# Mutating a minibinder against a CENP-V/GFA domain protein

The target is a eukaryotic CENP-V/GFA domain-containing protein.

Target sequence: MEGLVTHKGGCHCGRVRWEVDAPASVVVLECNCSNCAMRRSTSFIVPEARFRLQPGSEEWLSLYTFGTHQAKHLFCKVCGICSYYKPRSIPDGVSVTVHCVDPGTLRDVQVKCFDGKNWEASLAASDISKLSKEEN

Starting binder: GNYFGGERSRRYYMPRNFYEEAEDEDYDPEDYIDVYVERKSKNKYFAAARQRGEDYDAEAEIEANSKIDAIYMAIQYVLLLIAIQ

This is the structural model for those sequences.
Amino acid sequence: MEGLVTHKGGCHCGRVRWEVDAPASVVVLECNCSNCAMRRSTSFIVPEARFRLQPGSEEWLSLYTFGTHQAKHLFCKVCGICSYYKPRSIPDGVSVTVHCVDPGTLRDVQVKCFDGKNWEASLAASDISKLSKEEN
Amino acid sequence: GNYFGGERSRRYYMPRNFYEEAEDEDYDPEDYIDVYVERKSKNKYFAAARQRGEDYDAEAEIEANSKIDAIYMAIQYVLLLIAIQ
């Protein structure tokens, strides 16, 4: 695929390993919501068809859900690293923790900051389109 | 502004592979993302995207070395805005 690179990564102890196809330059979102802030979750999204969990890694994953229980956060049950999760609103997407990608294949990481606290309040009161017109 | 439906607008498959541009013959409005990208200067792009079946836009200025990188970054960004909910 033009413009795609295979990135390898996983948890700290190596029990959870995966490959993803993504550009060498990625956009990641840094969110200040409570869960993201506590674990420093900074991620880019790939199609599930472009994410390949190494066989055998499945047994080392622990699932955490909260709130609506739709997002599936997958931690290594030994070292505690959440190297990827399945986001709530993107059923065929996988969010990959950028810090868990092995060095050597990422060229650029463009960080976008998002006010998740305000987003949560705005979703409760209005539609999502008012928040999506954010400037860089 | 109405960015979608023109020659600069591209459709990408959401449920299968949102890095792949959709072909016109395979149109299903629930399957893809509309993306508009315009180069502003050497490494600066304006991008807008919307998810099919949703009534909203995402817009951003994106720094990228090529238009294909800018398209992928626009897709990533709109999906991240949706996903952090």
């Amino acid at each position: 695929m033009e413009g795609l690179v295979t990135h390898k990564g996983g948890c700290h102890c190596g029990r959870v390993r995966w490959e993803v196809d993504a550009p060498a330059s990625v956009v990641v979102l840094e969110c200040n919501c409570s869960n993201c802030a506590m674990r420093r979750s900074t991620s880019f999204i790939v199609p599930e068809a472009r994410f390949r969990l190494q066989p055998g890694s499945e047994e080392w994953l622990s699932l955490y859900t909260f709130g609506t229980h739709q997002a599936k956060h997958l931690f290594c049950k030994v070292c505690g690293i959440c190297s990827y999760y399945k986001p709530r609103s993107i059923p065929d997407g996988v969010s990959v923790t950028v810090h868990c990608v092995d060095p050597g294949t990422l060229r650029d990481v463009q960080v976008k900051c998002f006010d998740g606290k305000n987003w949560e309040a705005s979703l409760a009161a209005s539609d999502i389109s008012k928040l999506s017109k954010e400037e860089n | 502004g109405n960015y979608f439906g023109g020659e600069r607008s591209r459709r990408y498959y959401m449920p299968r592979n949102f890095y792949e541009e959709a072909e016109d013959e395979d149109y299903d409005p629930e399957d893809y993302i509309d993306v508009y990208v315009e180069r502003k200067s050497k490494n600066k792009y304006f991008a807008a995207a919307r998810q099919r079946g949703e009534d909203y836009d995402a817009e951003a200025e994106i720094e990228a070395n090529s238009k294909i990188d800018a398209i992928y970054m626009a897709i990533q960004y709109v999906l991240l805005l949706i996903a952090i909910q």

Every structure and outcome here comes from computational prediction, with nothing measured in an assay.

## Step 1: D57->H/A83->I/I84->H

The predicted consequence of D57->H/A83->I/I84->H for complex formation is a loss. In the starting design, our first reference, binder helix residue A83 rests against target P87, and I84 against target L29, C31 and F114. The binder's strand residue D57 only grazes the target. The mutant cannot be placed reliably, so crowding at position 83 is just a guess, and no single mutation takes the blame.

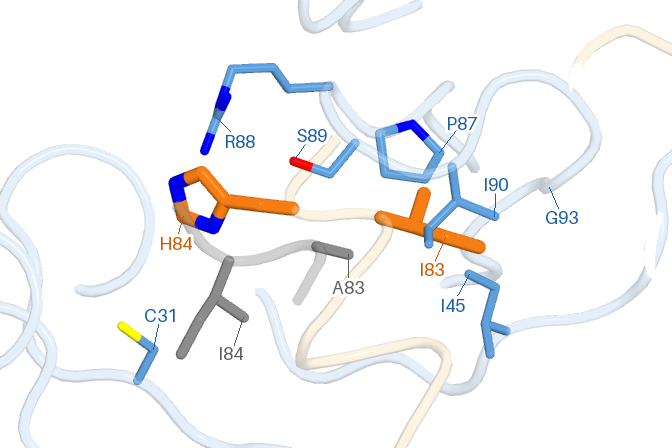
I84->H and A83->I overlaid on the earlier pose near target C31, P87 and I90, with old side chains gray, new ones orange and target residues blue. The close-ups each come from a single predicted structure, whose polar contacts are dashed; only those that persist from model to model count as bonds in the text.

## Step 2: F18->I/L80->T

Introduced into the binder, F18->I/L80->T compromises predicted affinity. Binder loop residue F18 covers target I45, V46 and P47, while L80 on the helix meets target V27, V28, L29, F44 and I45. Both replacements are smaller, and threonine is also polar, so they may cover this greasy surface poorly. No dependable pose emerges to check that.

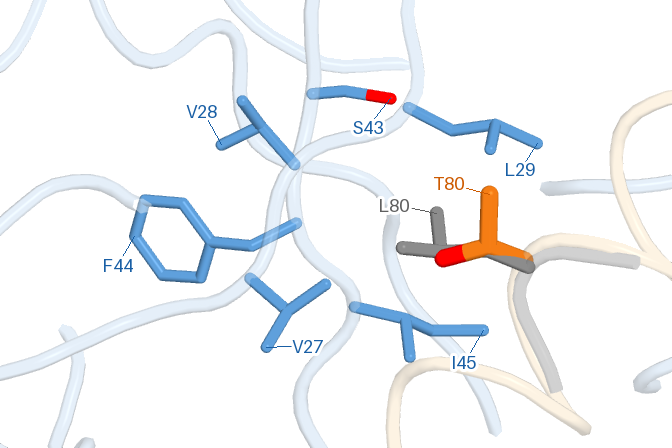
L80->T superimposed on the earlier pose, beside target V27, L29, F44 and I45.

## Step 3: G6->A/N17->D/Y19->F

For G6->A/N17->D/Y19->F, the predicted call is enhanced binding, and this becomes the reference. Binder loop residue N17 only brushed target R50, whereas D17 forms a salt bridge with it. Binder F19 gives up the tyrosine's hydrogen bond to the target I45 backbone but keeps a ring against target L4, P23 and P47, now joined by V46. Position 6 has no lasting contact either way. The new charge pair is a plausible contributor, though it is not tested alone.

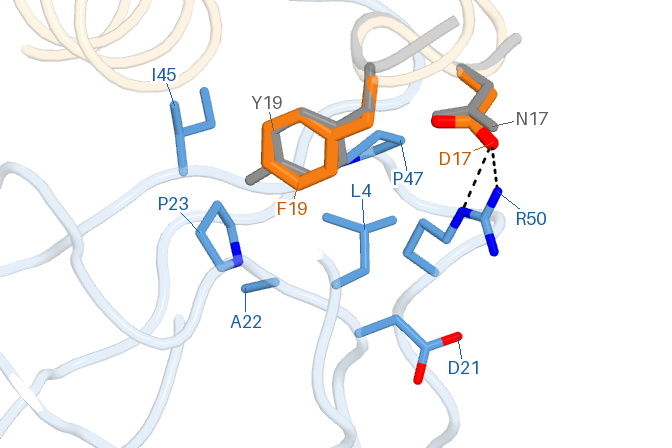
Y19->F and N17->D with target L4, P23, P47 and R50.

## Step 4: F19->I

Honestly, the F19->I mutant looks like a step backward in the model. Isoleucine leaves the patch formed by target L4, P23, V46 and P47 and touches target M1 instead. The binder shifts: its Y77 reaches target L29, but its Y72 loses a hydrogen bond to the target E2 backbone and its L80 leaves target V27. Since tyrosine and phenylalanine both occupy the patch, an aromatic ring seems to matter more than hydrophobicity alone.

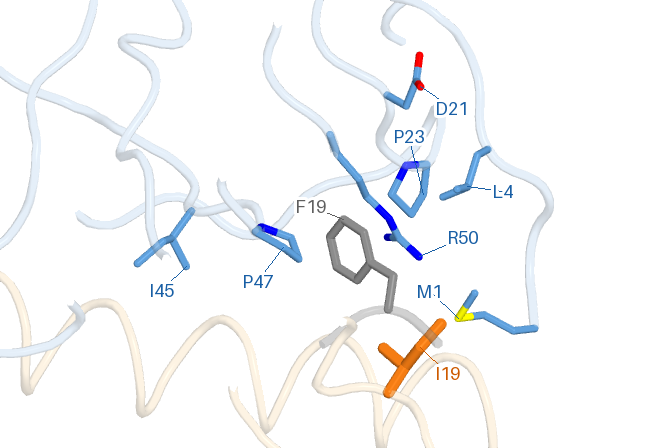
F19->I amid target M1, L4, P23 and P47.

## Step 5: E20->I/L80->E/I82->T

E20->I/L80->E/I82->T brings a large loss in computed binding. In the reference, binder E20 makes a salt bridge to target R50, L80 sits in the hydrophobic patch around target I45, and I82 lies against target S89 and I90. The mutant has no trustworthy placement. Burying a charge at 80 is an obvious suspect, but the removed acid at 20 and the more polar residue at 82 could also contribute.

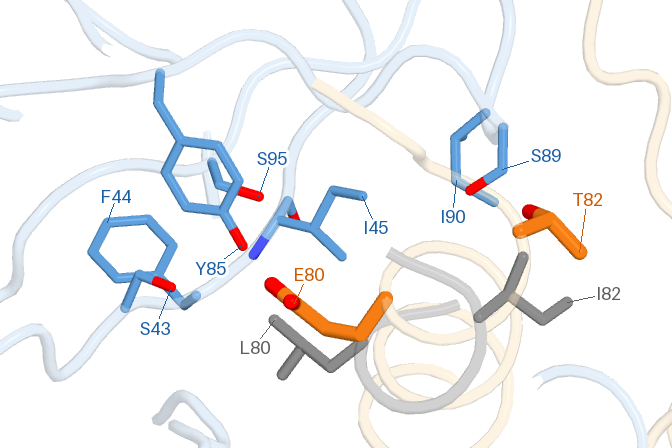
L80->E and I82->T laid over the earlier pose, near target F44, I45, S89 and I90.

## Step 6: P15->N/F18->L

With P15->N/F18->L in the binder loop, expected affinity is severely compromised, and the bound arrangement becomes uncertain. Binder P15 hardly reaches target D92, although proline may stiffen the loop that presents F18 to target I45, V46 and P47. Leucine keeps the greasiness at 18 but lacks the flat ring. Either change could be responsible.

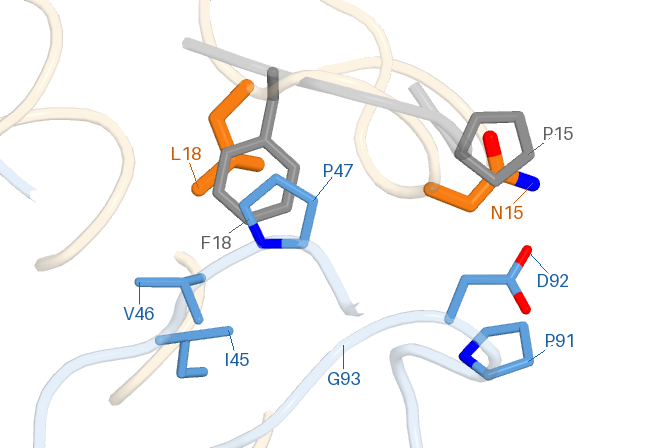
F18->L and P15->N alongside target I45, V46, P47 and D92.

## Step 7: D17->L/E59->S/Q85->M

Next is D17->L/E59->S/Q85->M. Predicted call: sharply reduces binding. Leucine cannot reproduce the salt bridge from binder D17 to target R50, which offers one explanation. However, binder Q85 also contacts target I128, and binder E59 skims target K133. Without a credible mutant complex, their shares remain unknown.

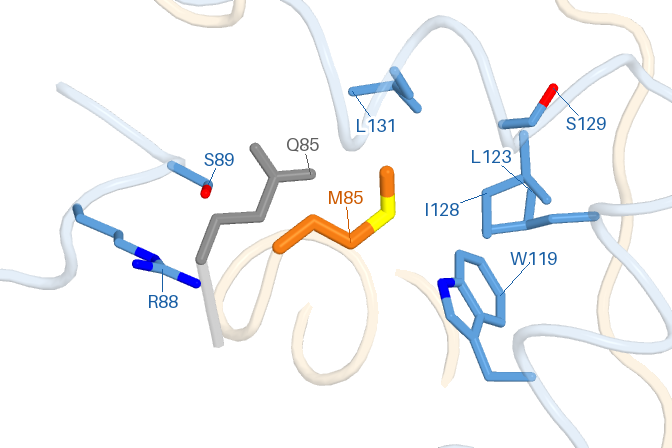
Q85->M near target R88, W119 and I128.

## Step 8: I84->H

On its own, I84->H looks like an improvement in predicted binding and is carried forward. Near the end of the binder helix, histidine keeps contact with target L29 and trades target F114 for C31. The pose moves, and binder A83 comes away from target P87. A flat, partly polar ring may fit this spot better, though the contacts do not settle why. This mutation was also in step 1, so a losing combination can hide a useful change.

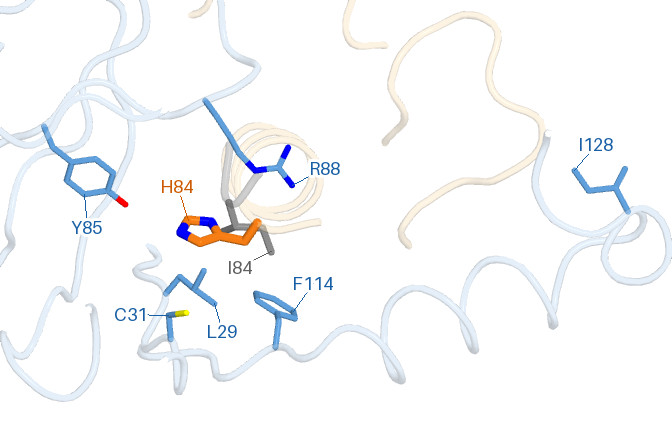
I84->H beside target L29, C31 and F114.

## Step 9: F18->H/E63->L/D69->L

The modelled result of F18->H/E63->L/D69->L is a heavy loss for complex formation, with no reliable pose. Histidine puts a more polar ring where binder F18 covered target I45, V46 and P47. Leucine at helix position 69 removes the charge that paired with target R107. Binder E63 has a backbone hydrogen bond with target Q110, so the effect of its side chain is harder to judge.

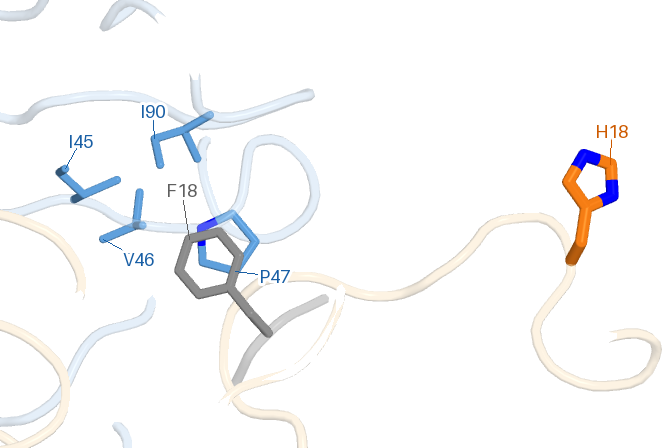
F18->H mapped onto the earlier pose, with target I45, V46, P47 and I90.

## Step 10: E20->A/Q76->W/L80->F

Introducing E20->A/Q76->W/L80->F leaves predicted affinity badly compromised. Binder Q76 hydrogen-bonds to the target I45 backbone, and L80, one helical turn along, fits against target L29 and I45. Two bulky aromatics may overfill this space, while alanine at 20 cannot pair with target R50. The mutant's placement is too uncertain to confirm any clash.

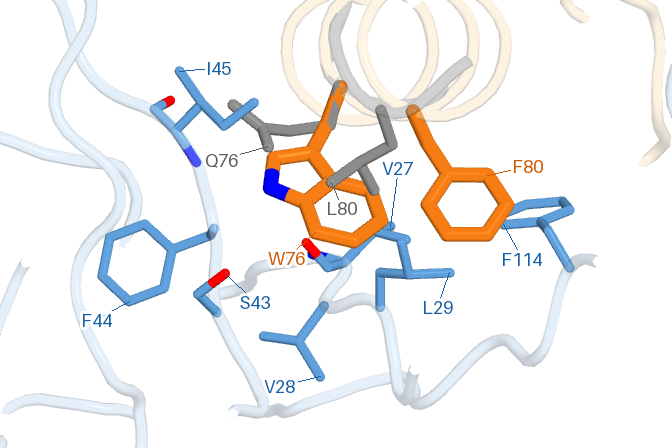
L80->F and Q76->W overlaid on the earlier pose, by target V27, L29, F44 and I45.

## Step 11: Q76->L

Taking Q76->L alone, the predicted call is greatly reduced binding, and no convincing complex is found. Leucine is about the size of glutamine but cannot make its hydrogen bond to the target I45 backbone. The likely lesson is that a hydrophobic strand still has polar backbone groups, which need a partner when the binder covers them.

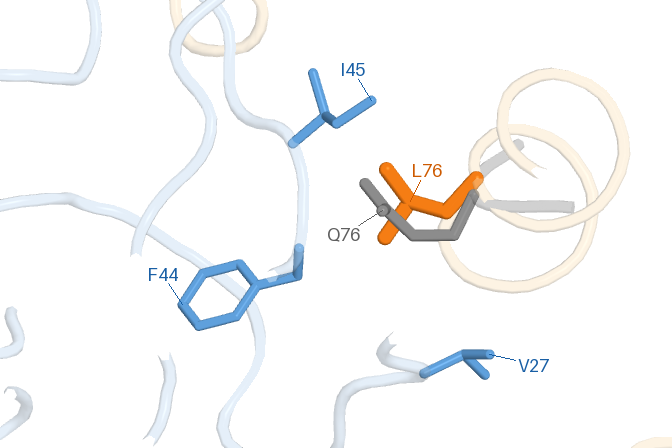
Q76->L placed on the earlier pose next to target V27, F44 and I45.

## Step 12: D17->V/D69->Y

Frankly, D17->V/D69->Y looks like a long step backward in the prediction. Binder D17 and D69 form salt bridges with target R50 and R107 respectively, and neither replacement carries a charge. The model cannot dock the mutant with confidence. That fits a need for acids opposite these arginines, without showing which pair matters more.

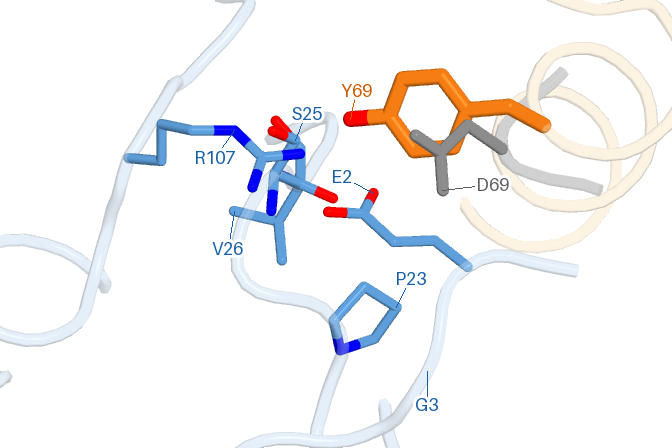
D69->Y with target E2, P23, S25 and R107.

## Step 13: E20->D

For E20->D, the computed effect on complex formation is a large loss. Binder E20 reaches from the loop to target R50, and aspartate keeps the charge while being one methylene shorter. It may fall short of the arginine or alter the loop's shape, but there is no firm pose to tell. Matching the charge is apparently not enough.

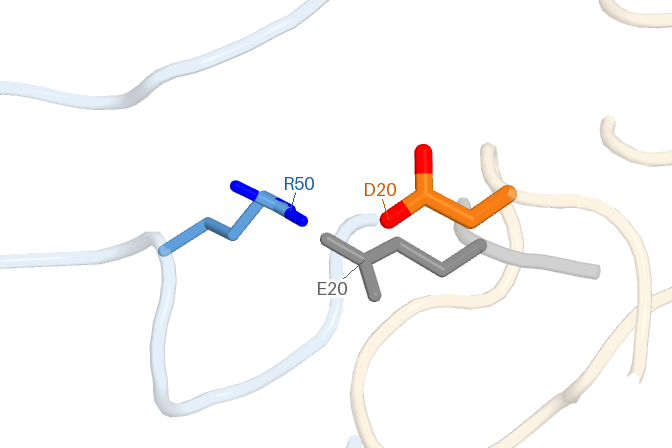
E20->D and target R50.

## Step 14: E54->K/A58->I

Built into the binder, E54->K/A58->I improves predicted affinity and gives the new reference. Position 54 makes no steady contact before or after, and I58 only lightly touches target I128, K130 and L131. The bigger change is next door: binder D57 and E59 gain backbone-to-backbone hydrogen bonds with target S132 and S129, and binder Y56 meets target L131. Isoleucine favors strands and may encourage this pairing, although a contribution from K54 cannot be excluded.

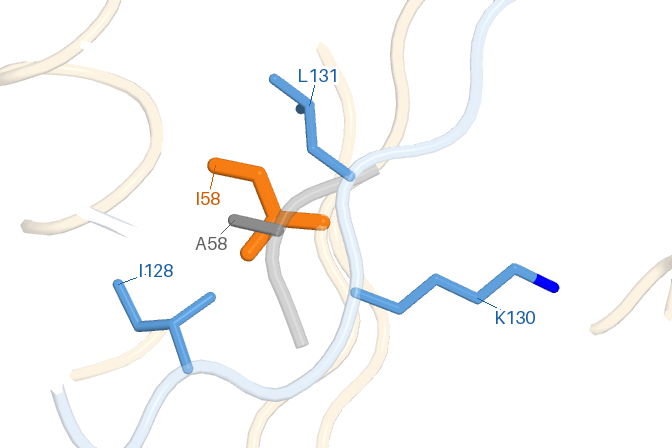
A58->I beside target I128, K130 and L131.

## Step 15: H84->A

Now H84->A. Predicted call: much weaker binding. Binder H84 contacts target L29, C31 and W119 in the reference, whereas alanine meets only target F114. Binder L80 picks up target V27 and V28, but the strand hydrogen bonds and Y56 contact gained in step 14 disappear. A larger side chain at 84 may therefore help seat the binder so that its strand can pair.

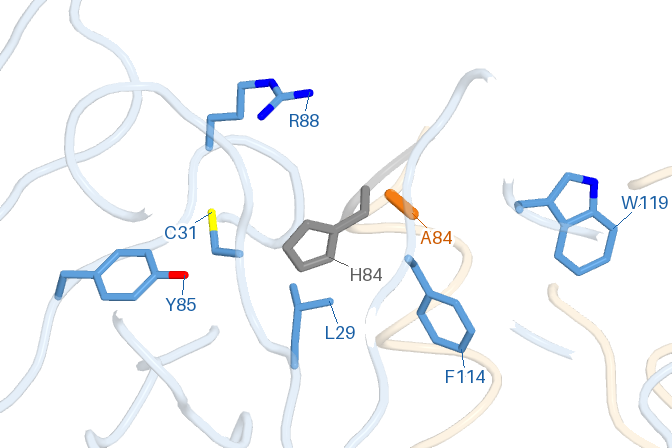
H84->A among target L29, C31, F114 and W119.

## Step 16: S9->V/D57->H/N65->T

The S9->V/D57->H/N65->T mutant looks like an improvement in modelled binding, and all three mutations are kept. Binder position 57 switches its backbone partner from target S132 to L131, and the histidine rests against target E134. Removing an acid near that glutamate could help, but this is not isolated. Binder V9 has no stable contact, and T65 only grazes target R107. Elsewhere, binder F19 gains contact with target R50, while binder E59 loses a hydrogen bond to target S129.

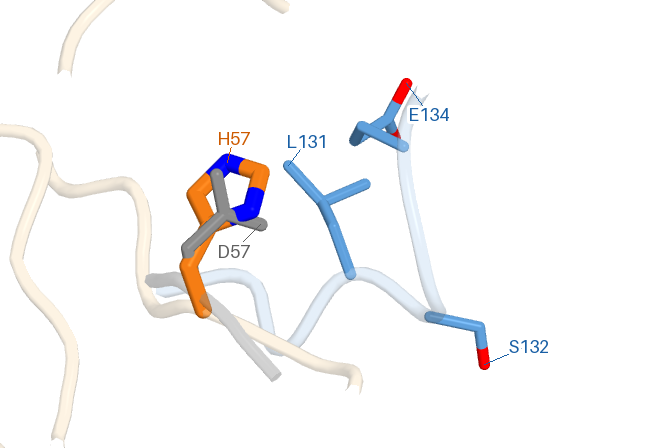
D57->H with target L131, S132 and E134.

## Step 17: Y56->N/I68->M

Y56->N/I68->M means a predicted loss for complex formation, so the reference stands. Binder Y56 lies against target K130 and binder I68 against target E2, while their replacements make only glancing contacts. Binder I58 gains target I128 and E59 regains a hydrogen bond to target S129, but F19 leaves target R50. The lost packing probably outweighs those gains, with neither mutation singled out.

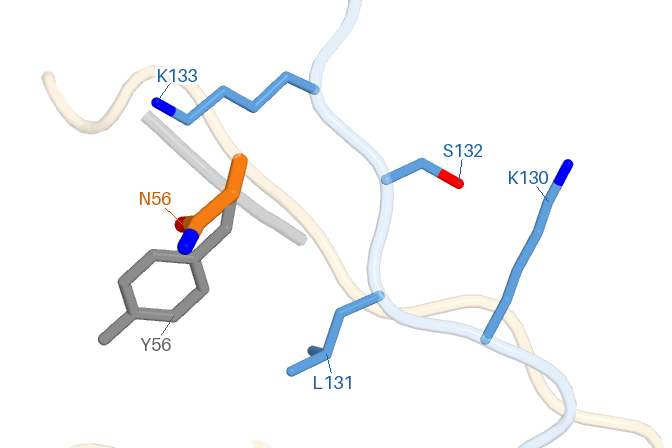
Y56->N near target K130, L131, S132 and K133.

## What this target wants from a binder

The best design comes from step 16 and is predicted to bind far better than the start, with a confidently modelled interface. It carries G6->A/S9->V/N17->D/Y19->F/E54->K/D57->H/A58->I/N65->T/I84->H.

Final binder: GNYFGAERVRRYYMPRDFFEEAEDEDYDPEDYIDVYVERKSKNKYFAAARQRGKDYHIEAEIEATSKIDAIYMAIQYVLLLIAHQ

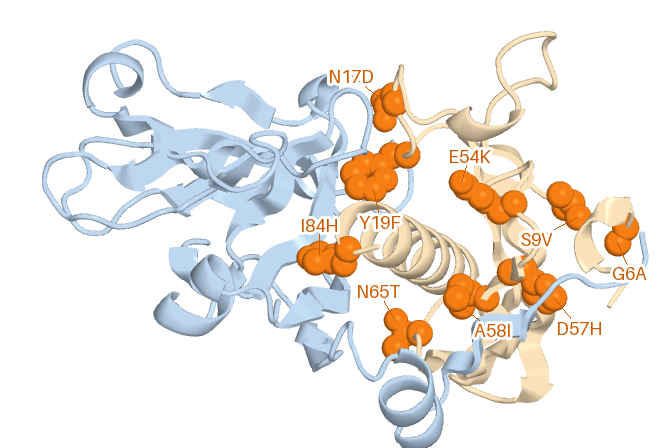
The whole final complex, with the target pale blue, the binder pale orange and side chains that differ from the start as orange spheres.

The predictions favor a largely hydrophobic binder helix, with L80 against target L29 and I45, and L79, I82 and A83 around target I90. Single mutations support two more polar residues on that helix: glutamine at 76, bonding to the target I45 backbone, and histidine at 84, beside target L29 and C31.

In the binder loop, they favor phenylalanines at 18 and 19 around target P47, with the cleaner evidence at 19. They also favor acids facing the target's arginines: binder D17 and E20 at R50, and binder D69 at R107. Binder residues 55 to 61 extend the interface by pairing backbones with target residues 127 to 133.

The clearest things to avoid are isoleucine at 19, the shorter acid at 20, leucine at 76 and alanine at 84. Replacing binder F18, putting polar, charged or aromatic residues at 80, or removing the acids at 17 and 69 also looks unfavorable, although those predictions come only from combined mutations.